Scientist: The site on human galectin-1 is mostly beta strand, with nonpolar side chains set among charged ones. How does a minibinder satisfy the polar backbone of such a surface while also suiting its side chains?

The target sequence is: ACGLVASNLNLKPGECLRVRGEVAPDAKSFVLNLGKDSNNLCLHFNPRFNAHGDANTIVCNSKDGGAWGTEQREAVFPFQPGSVAEVCITFDQANLTVKLPDGYEFKFPNRLNLEAINYMAADGDFKIKCVAFD

The starting binder, of 82 residues, is: GPSLKGLEFDLEKLVEEALKVVNEFLEYVEIPLSEKFRVIIAPVYRIDDGEEQIYALYIILDKDGNFDILFDYDITEAYRLQ

Colleague: We can compare variants, each against the baseline, meaning the best design so far. All structures and binding effects here are computed, and none is measured.

Scientist: What does the binder replacement Leu70Asn do?

Colleague: It scores level with the start, which remains the baseline. Neither design can be placed reliably on the target, so there are no contacts to interpret.

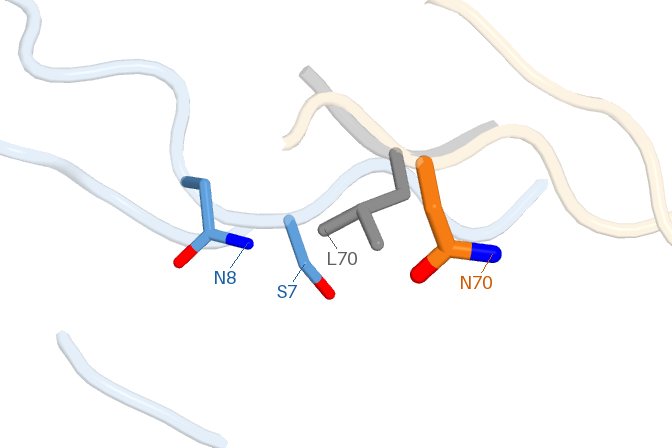
Leu70Asn near target Ser7 and Asn8, with the old side chain gray, the new one orange and target residues blue. Here and below, any dashes link polar atoms that lie close in one sampled model; some don't hold up in repeat predictions, and the text doesn't count them.

Scientist: And Asp72Leu, in the same fifth strand?

Colleague: It is a far better predicted binder and becomes the baseline. The complex is now well defined, with Leu72 hydrogen bonding to target Val5, backbone to backbone. That bond does not require leucine, so I infer that an aliphatic side chain suits this nonpolar neighborhood better than a carboxylate, which is costly to shield from water.

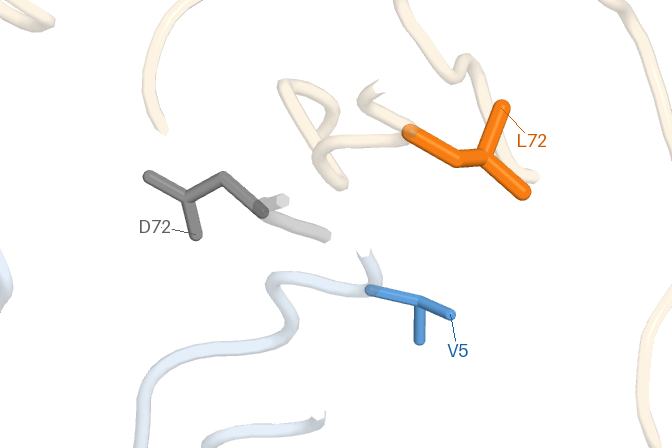
Asp72Leu beside target Val5, with the old binder laid onto the new pose.

Scientist: What about Asp68Ala?

Colleague: It is expected to hurt, so Asp68 stays. The backbone bond to target Asn8 survives, and binder Phe9 and Leu11 gain contact with target Leu4. However, binder Asp74 loses its backbone pairing with target Gly3, which may be the cost.

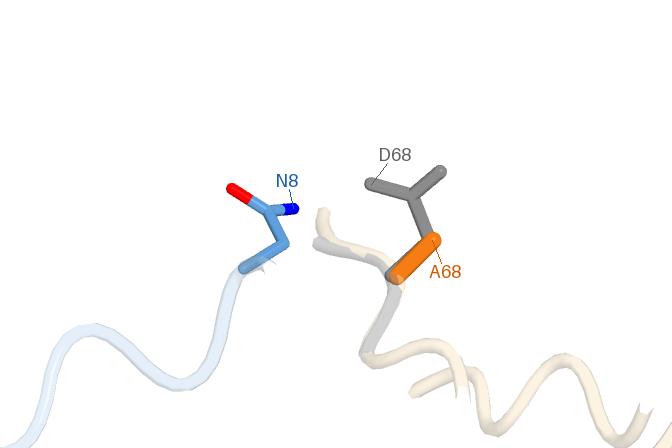
Asp68Ala beside target Asn8.

Scientist: How do Lys5Glu, Glu8Val, Phe71Ile and Leu72Trp fare together?

Colleague: They score far below the baseline and are dropped. The binder's placement becomes uncertain. Phe71 had rested against target Leu4, Ala6, Val131 and Phe133, so losing its ring could matter, but this round isolates no single replacement.

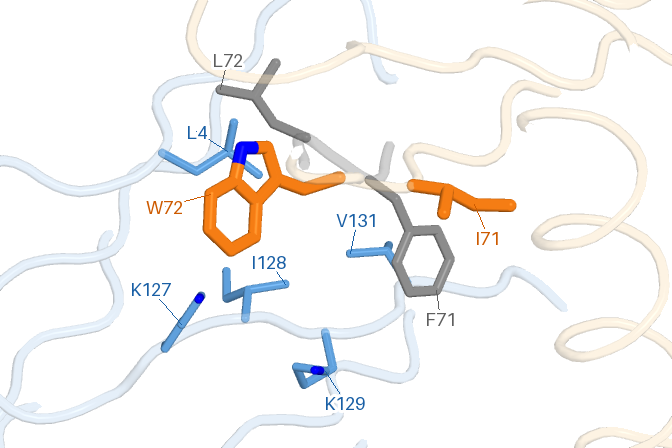
Phe71Ile and Leu72Trp near target Leu4, Lys127, Ile128, Lys129 and Val131, with the old binder laid onto the new pose.

Scientist: What happens with Leu70Val?

Colleague: The calculation is indifferent, and Leu70 stays. Valine keeps the backbone pairing with target Ser7, though binder Phe71 loses touch with target Phe133.

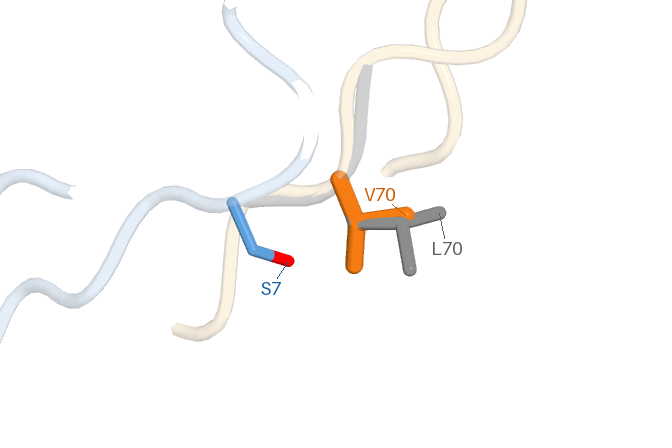
Leu70Val beside target Ser7.

Scientist: And Lys5Asn, Gly6Met, Leu70Ala and Leu72Gln in one round?

Colleague: That set is strongly disfavored and is discarded. In the baseline, binder Gly6, Leu70 and Leu72 pair with the backbones of target Phe133, Ser7 and Val5, whereas the variant has no dependable arrangement. A polar residue at 72 may undo leucine's benefit, but the other replacements could share the blame.

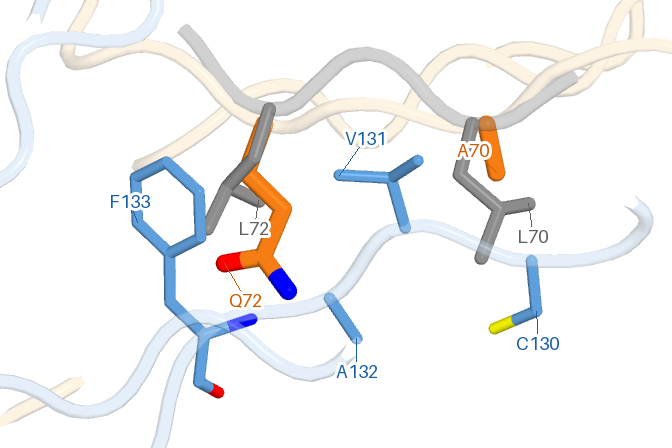
Leu72Gln and Leu70Ala near target Cys130, Val131, Ala132 and Phe133, with the old binder laid onto the new pose.

Scientist: What does Leu11Glu do in the first helix?

Colleague: It makes a far poorer predicted binder, so Leu11 stays. Leucine lies against target Ile128 and Lys129 and bonds to the latter's backbone. With glutamate, the binder has no clear position. Despite the nearby lysine, this spot probably needs nonpolar packing.

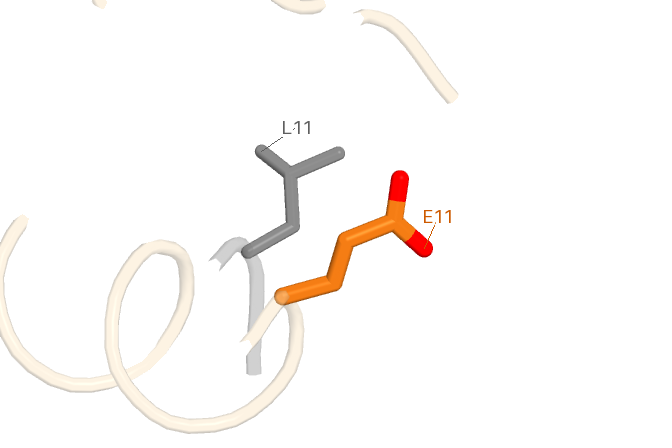
Leu11Glu with the old binder laid onto the new pose and no target residue close enough to draw.

Scientist: How about Gly6Leu, Phe9Met, Glu12Tyr and Leu70Asn?

Colleague: Together they are expected to hurt greatly, and none is kept. Binder position 6 loses its backbone bond to target Phe133, and position 9 its side-chain contact with target Val131. Tyr12 gains a hydrogen bond to target Glu22 but gives up the salt bridge to target Lys129. Their individual effects cannot be separated here.

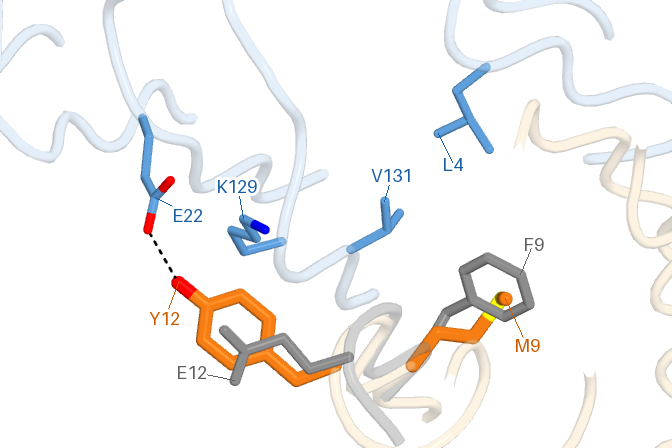
Phe9Met and Glu12Tyr with target Leu4, Glu22, Lys129 and Val131.

Scientist: And Glu12Asp alone?

Colleague: It scores about the same, leaving the baseline unchanged. The shorter acid no longer lies along target Lys129 but keeps the salt bridge, which may be enough.

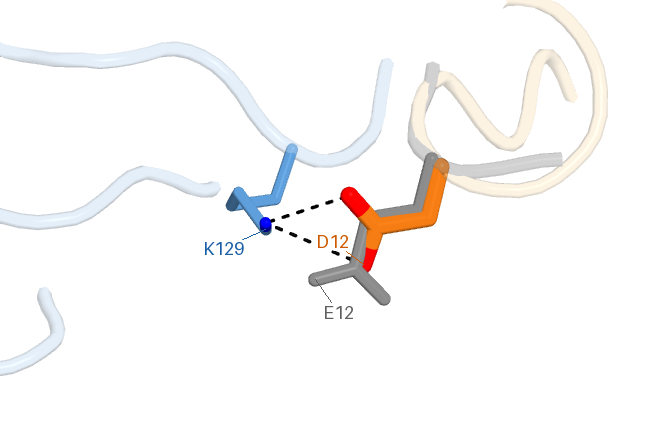
Glu12Asp beside target Lys129.

Scientist: What about Phe9Leu, in the first strand?

Colleague: It is favored by the calculation and joins the baseline. Leu9 keeps the backbone bond to target Val131 but loses the ring's contact with it. Elsewhere, binder Glu8 meets target Ala132, and binder Tyr73 leaves target Gly3 and hydrogen bonds to the backbone of target Ile128. A smaller residue may let its neighbors settle, but those shifts also accompany the neutral Glu12Asp, so they do not fully explain the gain.

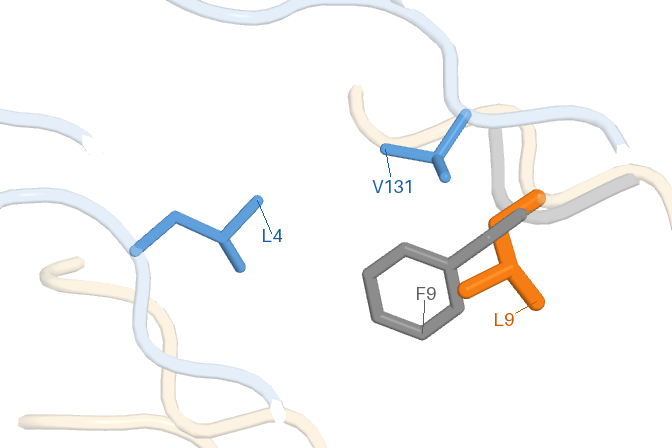
Phe9Leu with target Leu4 and Val131.

Scientist: How does Leu11Phe compare?

Colleague: It roughly ties, and the baseline stands. The ring keeps leucine's contacts and also reaches target Leu4 and Val131, while binder Glu12 loses its packing and salt bridge with target Lys129. These changes may cancel.

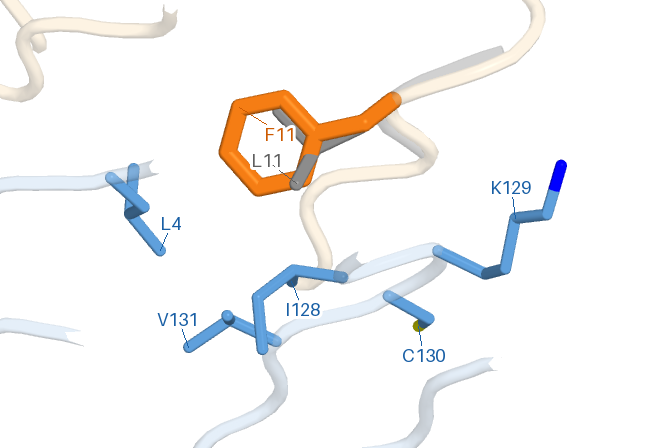
Leu11Phe with target Leu4, Ile128, Lys129, Cys130 and Val131.

Scientist: And Leu11Ile?

Colleague: It scores below the baseline and is set aside. Its own target partners are unchanged, but binder Phe71 trades target Leu4 and Val131 for target Leu9. Isoleucine branches close to the backbone, which may disturb the surrounding nonpolar cluster.

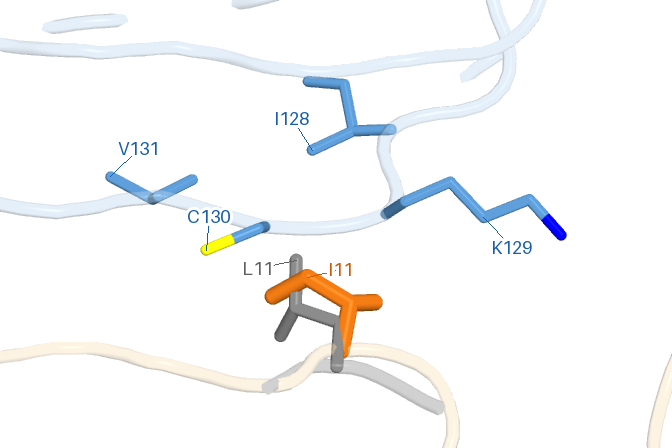
Leu11Ile with target Ile128, Lys129, Cys130 and Val131.

Scientist: What comes of Lys36Asp, Val39Ile, Leu70Val and Asp74Arg?

Colleague: Predicted binding hardly moves, so none is carried forward. Binder positions 36 and 39 make no lasting target contact, and Val70 still pairs with target Ser7. Arg74 adds hydrogen bonds to the backbones of target Ala1 and Cys2, though bonds to a presumably mobile chain end may be worth little.

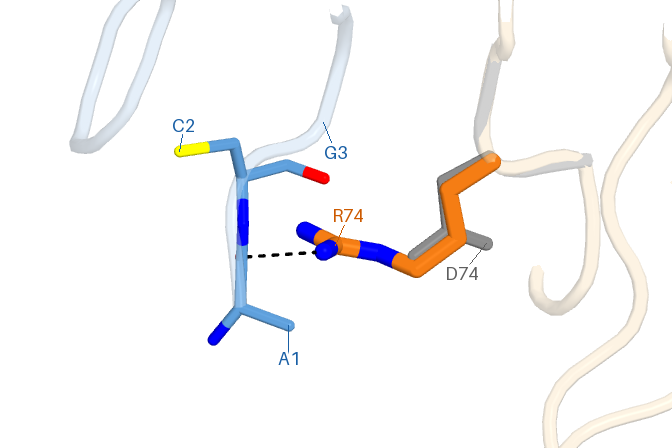
Asp74Arg with target Ala1, Cys2 and Gly3.

Scientist: And Leu11Phe with Asp48Glu, Phe67Val and Asp74Asn?

Colleague: The set is expected to help slightly and becomes the baseline. Phe11 again reaches target Leu4 and Val131, this time with binder Glu12 keeping its salt bridge. Glu48 only grazes target Ala1, Val67 has no persistent target partner, and Asn74 holds target Gly3 as aspartate did. Since Leu11Phe alone is neutral, the small gain belongs to the combination.

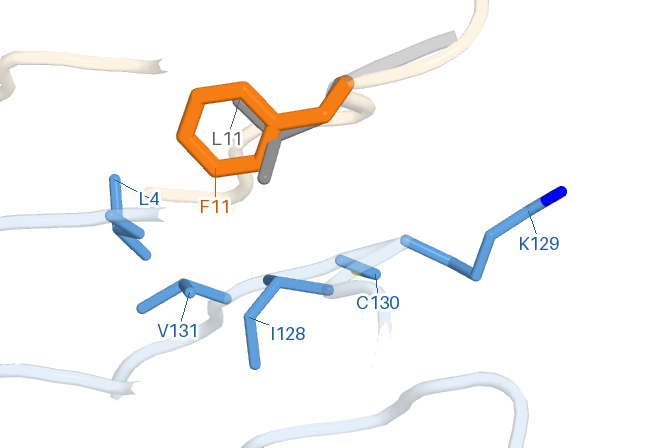
Leu11Phe with target Leu4, Ile128, Lys129, Cys130 and Val131.

Scientist: What does Glu12Asp do on this baseline?

Colleague: It is again neutral in the calculation, and Glu12 stays. As before, the salt bridge to target Lys129 survives without the packing.

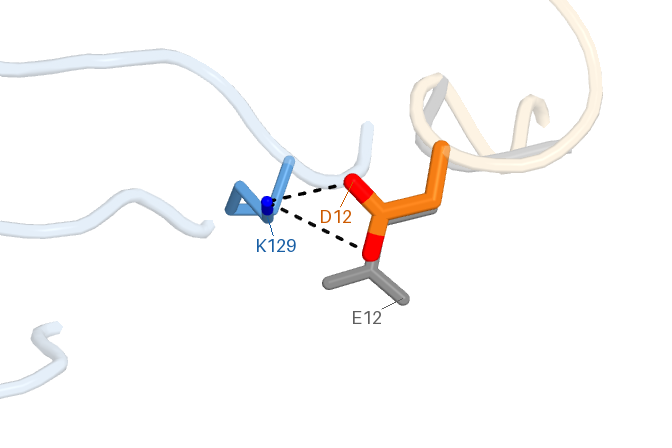
Glu12Asp beside target Lys129.

Scientist: How about Gly6Pro?

Colleague: It is neither favored nor disfavored, so Gly6 remains. Proline has no amide hydrogen, and the backbone bond to target Phe133 disappears. Binder Phe71 regains contact with that same residue, perhaps compensating.

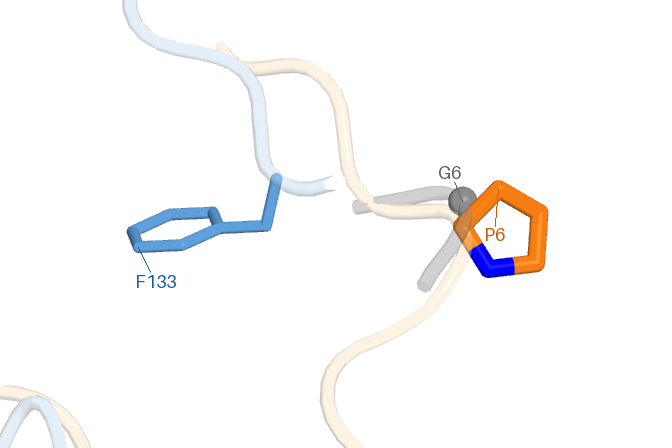
Gly6Pro beside target Phe133.

Scientist: And Glu8Ile?

Colleague: It is a comparable predicted binder and is not adopted. Glutamate rests on target Cys130 and Ala132, which isoleucine only brushes, while binder Leu9 gains contact with target Val131.

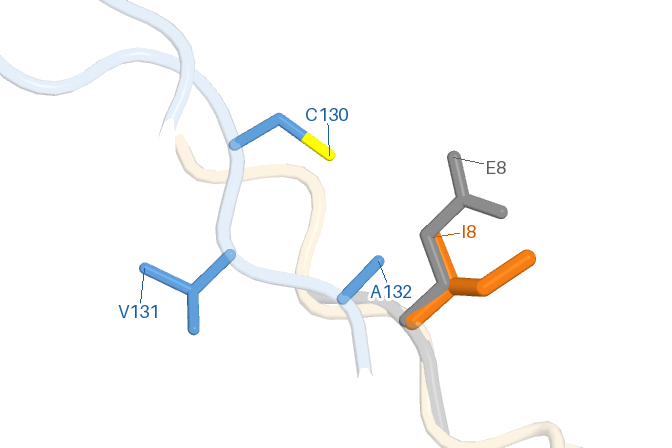
Glu8Ile with target Cys130, Val131 and Ala132.

Scientist: Which design ranks highest overall?

Colleague: The one carrying Phe9Leu, Leu11Phe, Asp48Glu, Phe67Val, Asp72Leu and Asp74Asn. It is a far better predicted binder than the start, with a confidently modelled interface.

Its sequence is: GPSLKGLELDFEKLVEEALKVVNEFLEYVEIPLSEKFRVIIAPVYRIEDGEEQIYALYIILDKDGNVDILFLYNITEAYRLQ

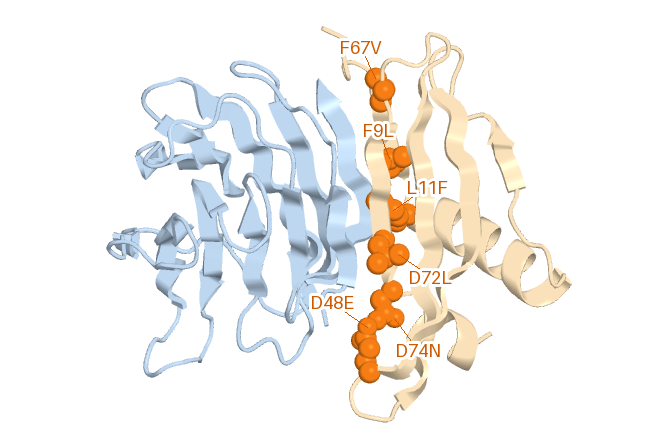
The whole final complex, with the target pale blue, the binder pale orange and side chains that differ from the start as orange spheres.

Scientist: So what does this target want from a binder?

Colleague: The predictions favor backbone pairing along both ends of the target chain. Binder positions 70, 72 and 74 pair with target Ser7, Val5 and Gly3. Binder positions 6 and 7 pair with target Phe133, 9 with Val131, and 11 with Lys129. Binder Phe11, Phe71 and Tyr73 together cover nonpolar target residues, including Leu4, Ile128 and Val131.

Among binder side chains, the strongest gain comes from leucine over aspartate at 72. The calculation also favors leucine over phenylalanine at 9, leucine or phenylalanine at 11, and aspartate over alanine at 68. Either acid serves at 12, opposite target Lys129, and positions 6, 8 and 70 tolerate some variation. It disfavors isoleucine and especially glutamate at 11. Losing the ring at 71, or putting tryptophan or glutamine at 72, also looks risky, although that evidence comes only from combined replacements.